# Fitting a nanobody to a TusA-related sulfurtransferase

Covering a protein surface means displacing water, which is favorable over greasy side chains but costly over charges and backbone groups unless they find new partners. The site on this bacterial TusA-related sulfurtransferase posed both problems at once: a helix rich in charged residues, a strand mixing leucines and isoleucine with lysine and glutamate, and a nearby loop.

Target sequence: MSNSCDADYFLDITSDVCPITFVKTKLKLEKMQVGETLSVRLKGEEPRRNVPESVQELGHLILKLEPEVIAEGVSVFHLLIQKKG

Starting nanobody (VHH): QVQLVESGGGSVQAGGSLRLSCAASGKTSELLAMGWFRQAPGKEREGVAALNLLFDRTYYADSVKGRFTVSLDNAKNTVYLQMNSLKPEDTALYYCAASFALYYDVLEPGNYAYWGQGTQVTVSA

A model of the two together, with the target as the first chain:
Amino acid sequence: MSNSCDADYFLDITSDVCPITFVKTKLKLEKMQVGETLSVRLKGEEPRRNVPESVQELGHLILKLEPEVIAEGVSVFHLLIQKKG
Amino acid sequence: QVQLVESGGGSVQAGGSLRLSCAASGKTSELLAMGWFRQAPGKEREGVAALNLLFDRTYYADSVKGRFTVSLDNAKNTVYLQMNSLKPEDTALYYCAASFALYYDVLEPGNYAYWGQGTQVTVSA
Repeated sequence: MSNSCDADYFLDITSDVCPITFVKTKLKLEKMQVGETLSVRLKGEEPRRNVPESVQELGHLILKLEPEVIAEGVSVFHLLIQKKG
Repeated sequence: QVQLVESGGGSVQAGGSLRLSCAASGKTSELLAMGWFRQAPGKEREGVAALNLLFDRTYYADSVKGRFTVSLDNAKNTVYLQMNSLKPEDTALYYCAASFALYYDVLEPGNYAYWGQGTQVTVSA
């Protein structure tokens, strides 16, 4: 798994649906210090678009978003976020 | 798997314009980034302009801001680079690139997995 080793924290929301996906991500970020990183494992077209968008709207930095495996029909992604002020 | 084919390169005098095209085929609906890169003789490949396809945002190298415009035609799966006010220092081999991942630095060549063959742009004084 390419992302989880580099992050300060990890969150798996692959079993969640909107809005719980974003709520869990937001709550995790609220407990973090500025500069720390969070790797989020998410699944589905909606969370792939909505979670990064919502995190950016909160003012945090999206460092990368990549598929877990490169294959047709891939729906699991790793999102790396850096907490900002 | 994605195939990229560039076209539109050529020779032009300084101050002129060219429009490059990059036709994408294959698994294009899942791409998250596409961009234009260039390499002049003796220099490293550098980012010129790129698209964040998740949020539909464009990015440009400082050296081309205000002169070049990148755009996407979804109906044709084609990315364009409109190059205006061309300078001799714009002379290079121009590449189209694509990725299934999105990184913060969308102009970094190392973040792209799929590359076209390149099209030559030559700008004479």

Nothing was measured in a lab, and every structure and outcome here was computed by a model. Residues are numbered sequentially along each chain, not by an antibody scheme.

At the start, the binder's CDR3 loop ran along the target's strand from L61 to E66, while CDR2 met the helix from R49 to Q56. Each trial made its swaps in the current lead, the best design up to that point.

## Trial 1: L54V and L102Y

The binder's L54, in CDR2, rested against the target's R49. Its L102, in CDR3, shared a backbone hydrogen bond with the target's L65. Swapping them for valine and tyrosine was expected to enhance affinity, and this design became the current lead.

V54 made a backbone hydrogen bond to R49 and contacted the target's P52 and L65. Y102 kept the bond to L65 and also lay against the target's I62 and K64. A broad ring can cover both an isoleucine and the hydrocarbon stem of a lysine, which may have helped, though the two swaps could not be judged separately.

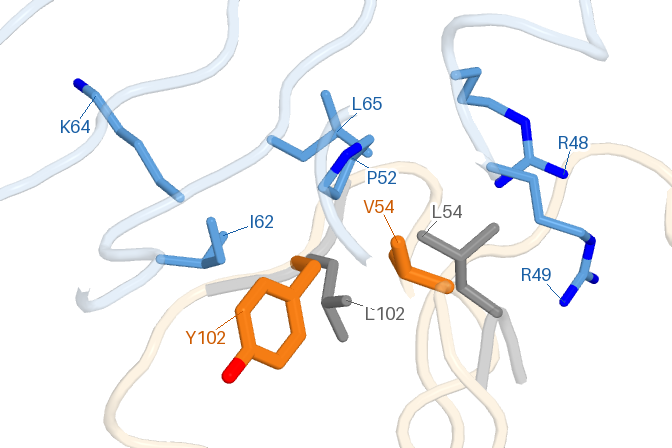
L54V and L102Y near target R49, P52, I62, K64 and L65, with old side chains gray, new ones orange and target residues blue. The close-ups each come from a single predicted structure, whose polar contacts are dashed; the text goes by what most predictions agree on, which may be fewer bonds.

## Trial 2: Y102L and Y103R

The binder's Y102, lying over the target's I62 and K64, went back to leucine. Its neighbor Y103, which touched K64 and E66 and hydrogen-bonded to E66, became arginine. The pair came out far behind in the prediction.

The model could not place this binder reliably, so no new contacts could be read. Arginine might have paired with E66, but it could also have been repelled by K64, and both rings were gone.

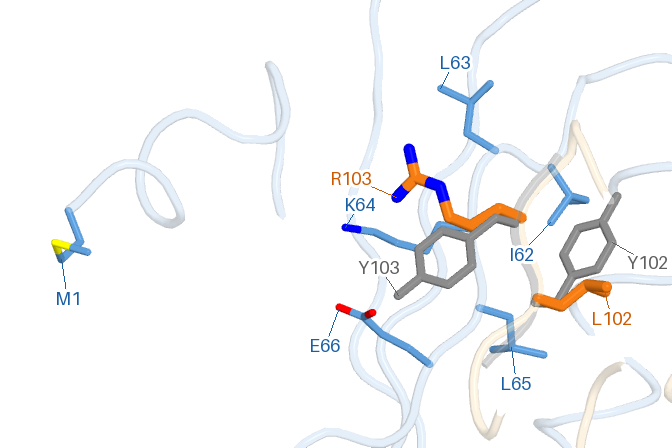
Y102L and Y103R with target I62, K64, L65 and E66.

## Trial 3: L53F and Y102L

The binder's L53, in CDR2, only grazed the target's R48 and R49. It became phenylalanine, while Y102 again gave up its ring over I62 and K64 for leucine. The design was predicted to bind much worse.

F53 found no consistent partner, and L102 kept only the backbone bond to the target's L65. The binder's unchanged Y103 also lost its hold on E66, suggesting that the two tyrosines supported each other on the strand.

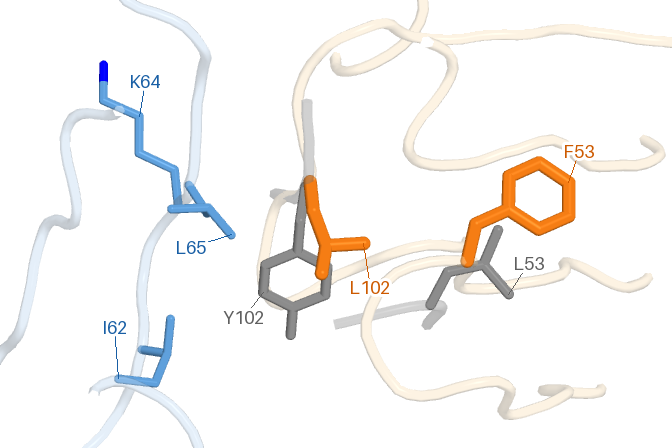
Y102L and L53F with target I62, K64 and L65.

## Trial 4: Y102V and Y104V

Valine replaced both Y102, which covered the target's I62 and K64, and Y104, which lay against L61 and L63 and shared a backbone hydrogen bond with L63. By the model, this variant was far less likely to bind.

Both valines kept their backbone bonds but lost the side-chain packing. The binder's F100 picked up the target's P67, while its L32 slipped off R48 and Y103 stopped packing against E66. Valine suits strands, but backbone pairing alone was apparently not enough.

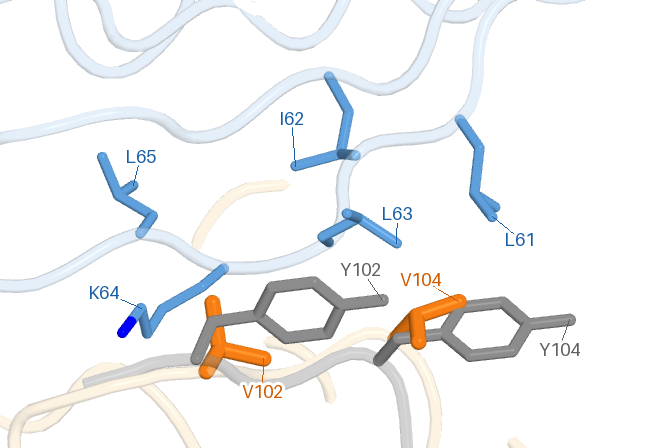
Y102V and Y104V along target L61 to L65.

## Trial 5: F100I and A101L

Earlier in CDR3, F100 leaned on the target's I70 and A101 on E66. Swapping them for isoleucine and leucine was expected to reduce affinity sharply.

No dependable binding arrangement emerged. Leucine may have been too bulky where alanine sat against the strand, but the loss of the phenylalanine ring could also have mattered.

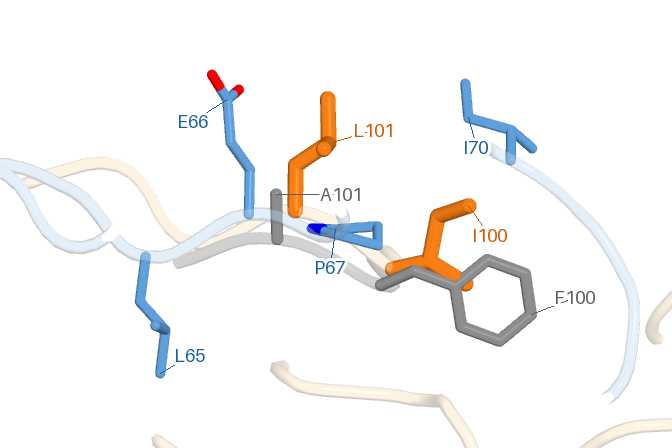
A101L and F100I with target L65, E66, P67 and I70.

## Trial 6: Y103K and Y104E

Lysine replaced Y103, which contacted the target's K64 and E66, and glutamate replaced Y104, which contacted L61 and L63. The prediction put this design well behind the current lead.

K103 touched only K64, a like charge, and formed no salt bridge with E66. E104 preserved the tyrosine's contacts, backbone bond included. The lost bond to E66 and a charge placed beside leucines were both plausible costs.

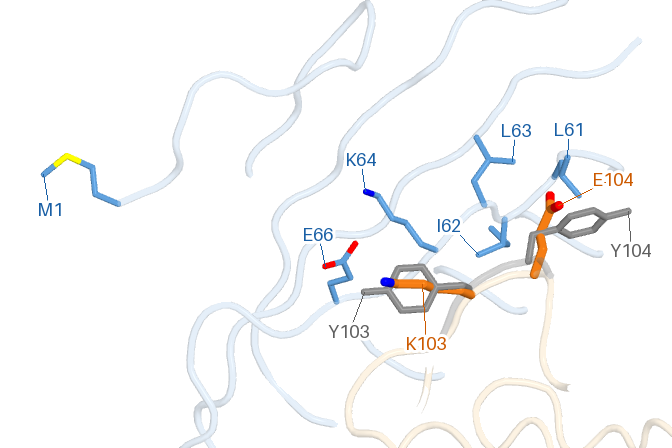
Y104E and Y103K with target L61, L63, K64 and E66.

## Trial 7: L32N and Y102N

The binder's L32, in CDR1, nestled against the target's R48, L65 and F77. Both it and Y102, over I62 and K64, became asparagine. Predicted binding was much worse.

The model gave no trustworthy complex. A short, polar amide probably made a poor cover for these largely hydrocarbon surfaces, though either swap could have been responsible.

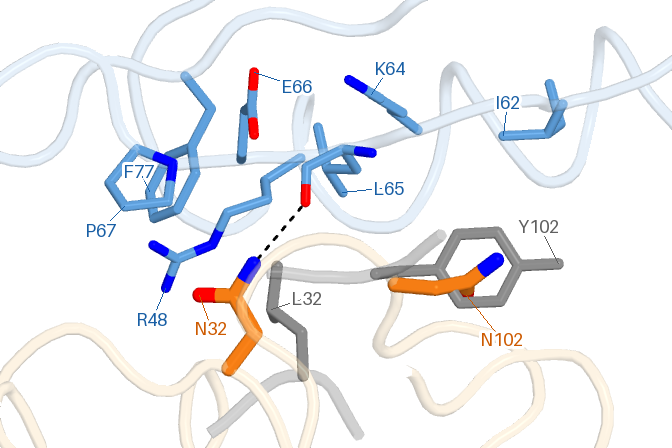
L32N and Y102N with target R48, I62, K64, L65 and F77.

## Trial 8: D56F and F100I

The binder's D56, in CDR2, formed a salt bridge with the target's R49, and its F100 touched I70. With phenylalanine and isoleucine in their places, the design was less likely to bind, by the model.

F56 merely brushed R49, I100 contacted the target's P67 instead of I70, and Y103 no longer packed against E66. Leaving the arginine without its acidic partner may have contributed. The loss was milder than in trial 5, which also contained F100I, casting suspicion on A101L there.

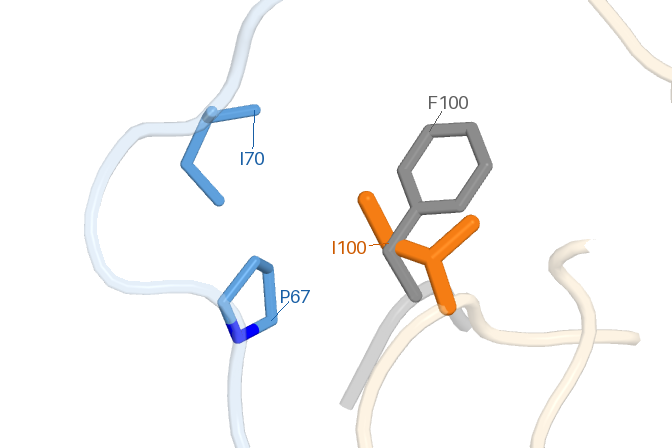
F100I with target P67 and I70.

## Trial 9: R57Q and Y102R

The binder's R57, at the fringe of the interface near the target's Q56, became glutamine. Y102, over I62 and K64, became arginine. Together they were expected to reduce affinity greatly.

The binder's placement was too uncertain to interpret. Since R57 had made so little contact, the likelier cause was trading the ring at 102 for a positive charge beside the target's K64.

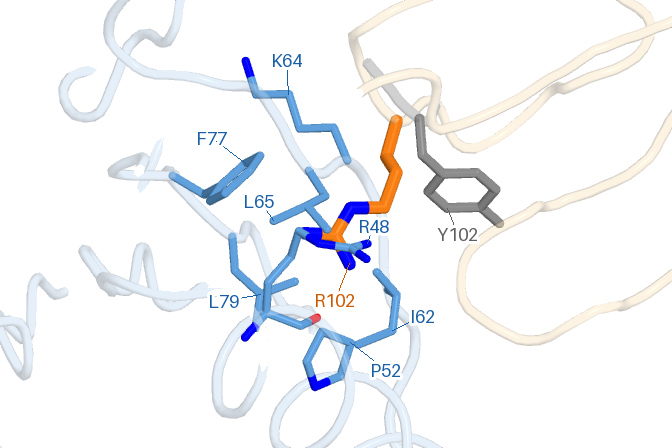
Y102R, with the variant laid onto the earlier design's pose, among target R48, I62, K64 and L65.

## Trial 10: F100Y and Y103M

F100, against the target's I70, gained a hydroxyl as tyrosine. Y103, against K64 and hydrogen-bonded to E66, became methionine. This combination fell far behind in the prediction.

Y100 still reached I70, but M103 kept only K64. The binder shifted on the target, and its L32 lost contact with R48. Methionine has no hydroxyl to offer a glutamate, so the missing bond to E66 was a likely contributor.

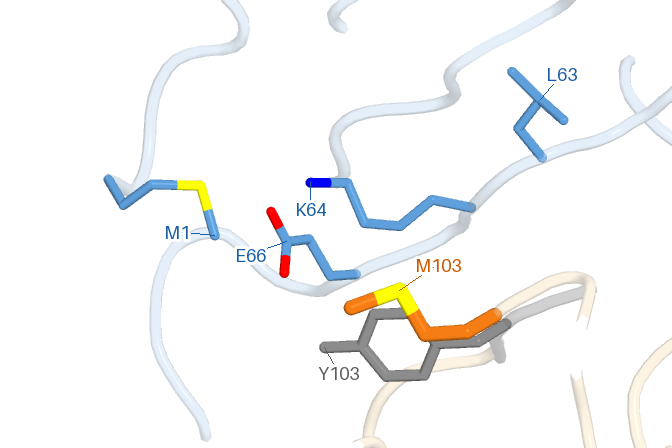
Y103M with target L63, K64 and E66.

## Trial 11: D56Y and Y102I

Tyrosine replaced the binder's D56, the partner of the target's R49, and isoleucine replaced Y102 over I62 and K64. The model rated this design far less likely to bind.

It did not settle into a credible pose. A salt bridge and an aromatic contact had been removed together, so their shares of the loss were unknown.

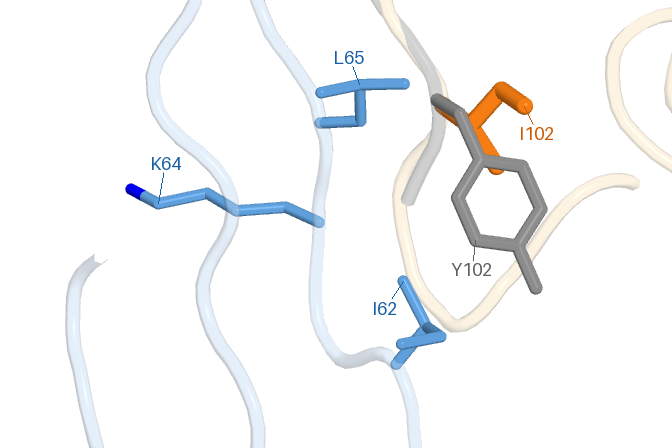
Y102I with target I62, K64 and L65.

## Trial 12: Y102E and Y104F

Y102, which lay on the target's I62 and K64, became glutamate. Y104, on L61 and L63, lost its hydroxyl to become phenylalanine. The variant was predicted to bind far worse.

Its contacts could not be assigned with confidence. Y104F was the gentler change, so glutamate was the stronger suspect: a charge complementary to K64 apparently could not stand in for the ring.

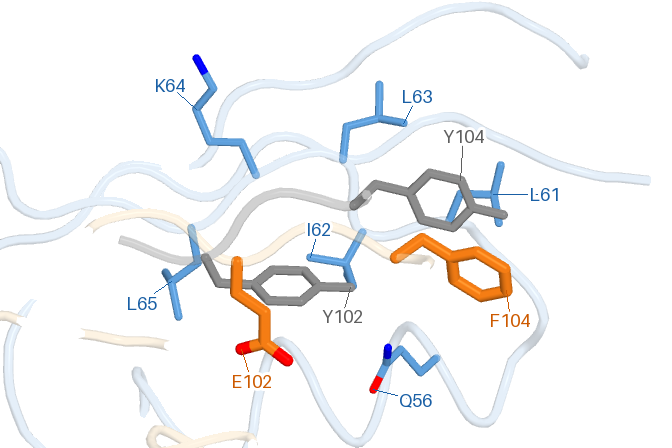
Y102E and Y104F with target L61, I62, L63 and K64.

## Trial 13: L53D and Y102K

The binder's L53, lightly touching the target's R48 and R49, became aspartate, while Y102, over I62 and K64, became lysine. Expected affinity dropped steeply.

No reliable complex was available to explain why. Aspartate seemed a reasonable neighbor for two arginines, whereas lysine at 102 removed the ring and brought a like charge toward K64.

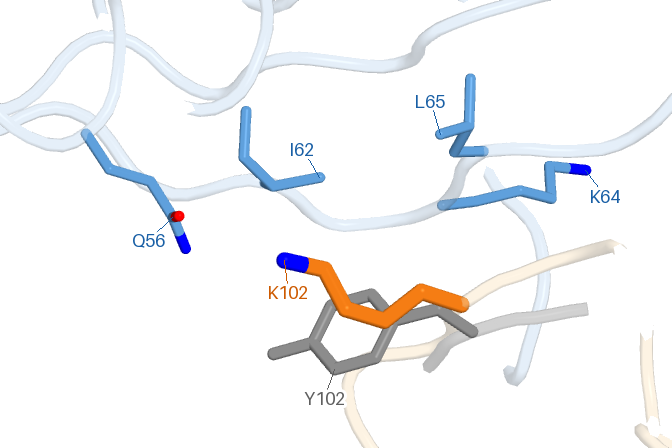
Y102K with target Q56, I62, K64 and L65.

## Trial 14: F100Y and Y102H

Tyrosine again replaced F100 against the target's I70, and histidine replaced Y102 over I62 and K64. The design came out behind in the prediction.

Y100 retained I70. H102 kept the backbone bond to the target's L65 but packed against neither I62 nor K64, and Y103 lost its packing on E66. This was the mildest loss among the variants that replaced Y102, hinting that a smaller ring was a partial substitute, although the accompanying swaps differed.

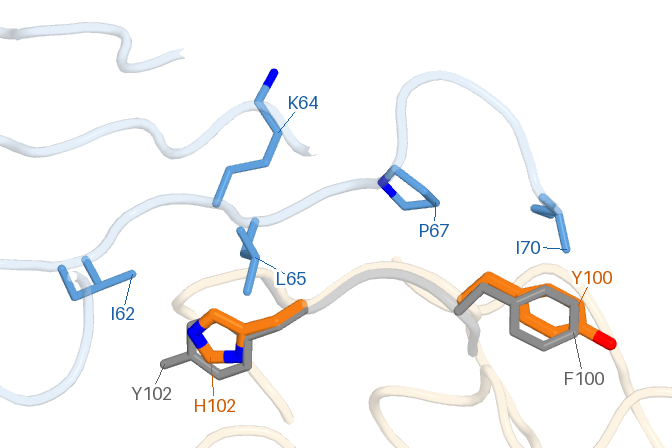
Y102H and F100Y with target I62, K64, L65 and I70.

## Trial 15: K27L and Y104V

The binder's K27, in CDR1, made only glancing contact with the target's I70 and became leucine. Y104, against L61 and L63, became valine. The pair was predicted to bind better and was carried forward as the current lead.

L27 had no lasting target contact, while V104 kept both leucine contacts and the backbone bond to L63. The binder's E30 gained a salt bridge with the target's R48, though it also approached the like-charged E45. That bridge may have helped, but neither swap could be credited alone. Because valine was acceptable at 104 here, the loss in trial 4 probably owed more to Y102V.

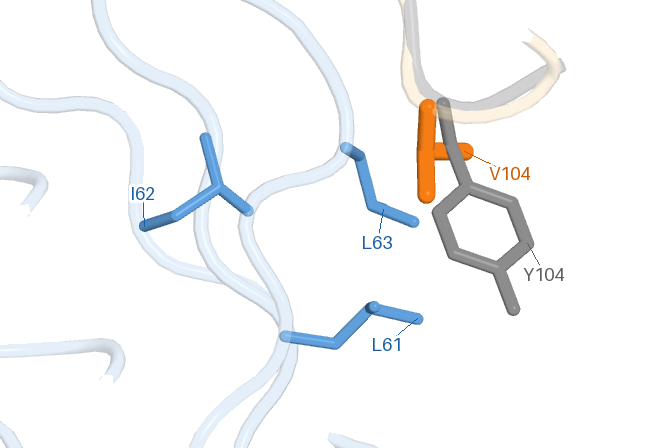
Y104V with target L61, I62 and L63.

## Trial 16: T28H and E30D

In CDR1, T28 shared a backbone hydrogen bond with the target's E72, and E30 paired with R48 while sitting near E45. Histidine and aspartate in these positions left predicted binding about the same, and the current lead was retained.

H28 lost the backbone bond but lay against the target's I70 and A71. The shorter D30 lost the salt bridge and stayed near E45. Either the new packing offset the losses or these contacts mattered little.

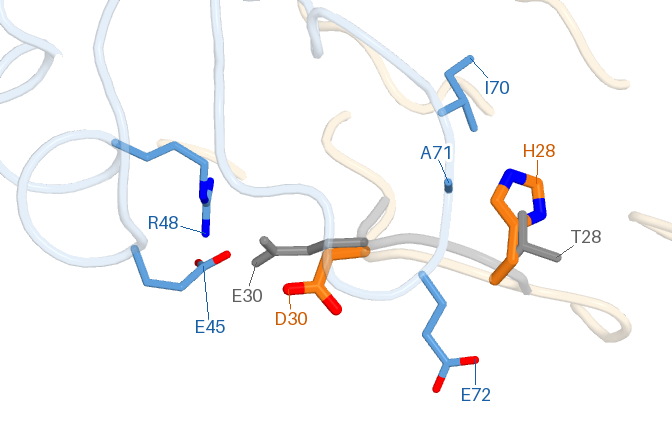
T28H and E30D with target E45, R48, I70, A71 and E72.

## Trial 17: L53D and F55M

The binder's L53, now just skimming the target's R49, became aspartate. Its F55, against the target's P52, E53 and Q56, became methionine. By the model, the result was more likely to bind, and it took over as the current lead.

D53 formed salt bridges with both R48 and R49. M55 touched only Q56, while the binder's V54 gained a backbone hydrogen bond to Q56 and contact with I62. Giving two arginines an acidic partner was an attractive explanation, although methionine may also have let CDR2 reseat. The result pointed to Y102K as the main problem in trial 13.

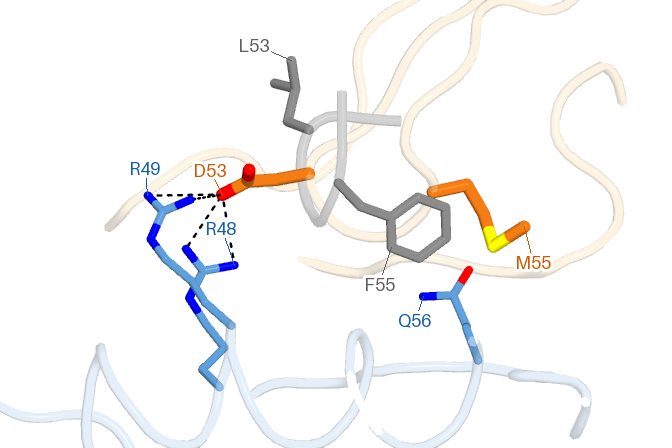
F55M and L53D, with the old binder laid onto the new pose, beside target R48, R49 and Q56.

## Trial 18: T28Y and L32Y

Tyrosine replaced both T28, whose backbone bonded to the target's E72, and L32, which lay against R48 and L65. The design was expected to have much lower affinity.

The model found no convincing pose. Position 28 had accepted a histidine ring in trial 16, so crowding at position 32 was the more likely cause, though it was not tested alone.

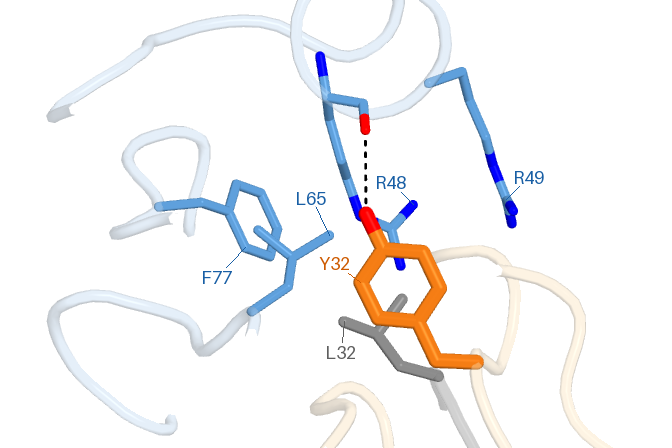
L32Y with target R48, R49, L65 and F77.

## What this target wants from a binder

The best design overall came from trial 17 and carried K27L, L53D, L54V, F55M, L102Y and Y104V. It came out far ahead of the starting nanobody in the prediction, with a confidently modelled interface.

Final sequence: QVQLVESGGGSVQAGGSLRLSCAASGLTSELLAMGWFRQAPGKEREGVAALNDVMDRTYYADSVKGRFTVSLDNAKNTVYLQMNSLKPEDTALYYCAASFAYYVDVLEPGNYAYWGQGTQVTVSA

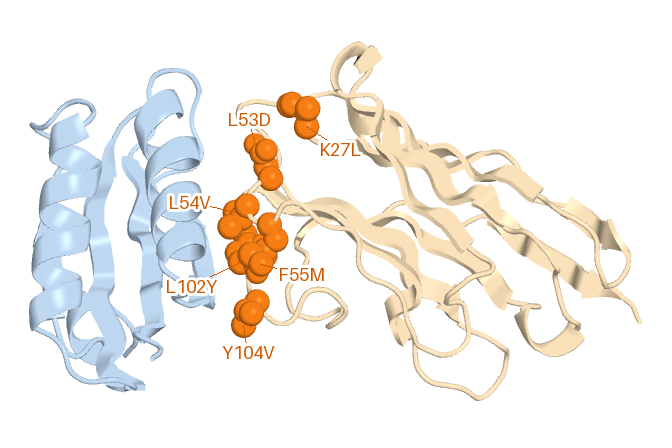
The whole final complex, with the target pale blue, the binder pale orange and side chains that differ from the start as orange spheres.

Because swaps came in pairs, the preferences at single positions remain inferences. The predictions favored a CDR3 paired with the target's strand through backbone bonds from binder positions 102 and 104 to L65 and L63. They favored tyrosine at 102 to cover I62 and K64, and tyrosine at 103 to lie along K64 and hydrogen-bond to E66. Valine sufficed at 104, while a small A101 and an aromatic F100 continued the contact toward the target's I70.

At the helix, the predictions favored acidic partners for the target's R48 and R49, supplied in the final design by D53 and E30, although losing E30's bridge was tolerated in one pairing. The binder's V54 and M55 met the target's Q56, and a medium-sized hydrophobic L32 fitted against R48 and L65.

The predictions disfavored every design that replaced Y102 or Y103, even with a charge that looked complementary. Designs with asparagine or tyrosine at 32, leucine at 101, or an aromatic in place of the binder's D56 also fell behind.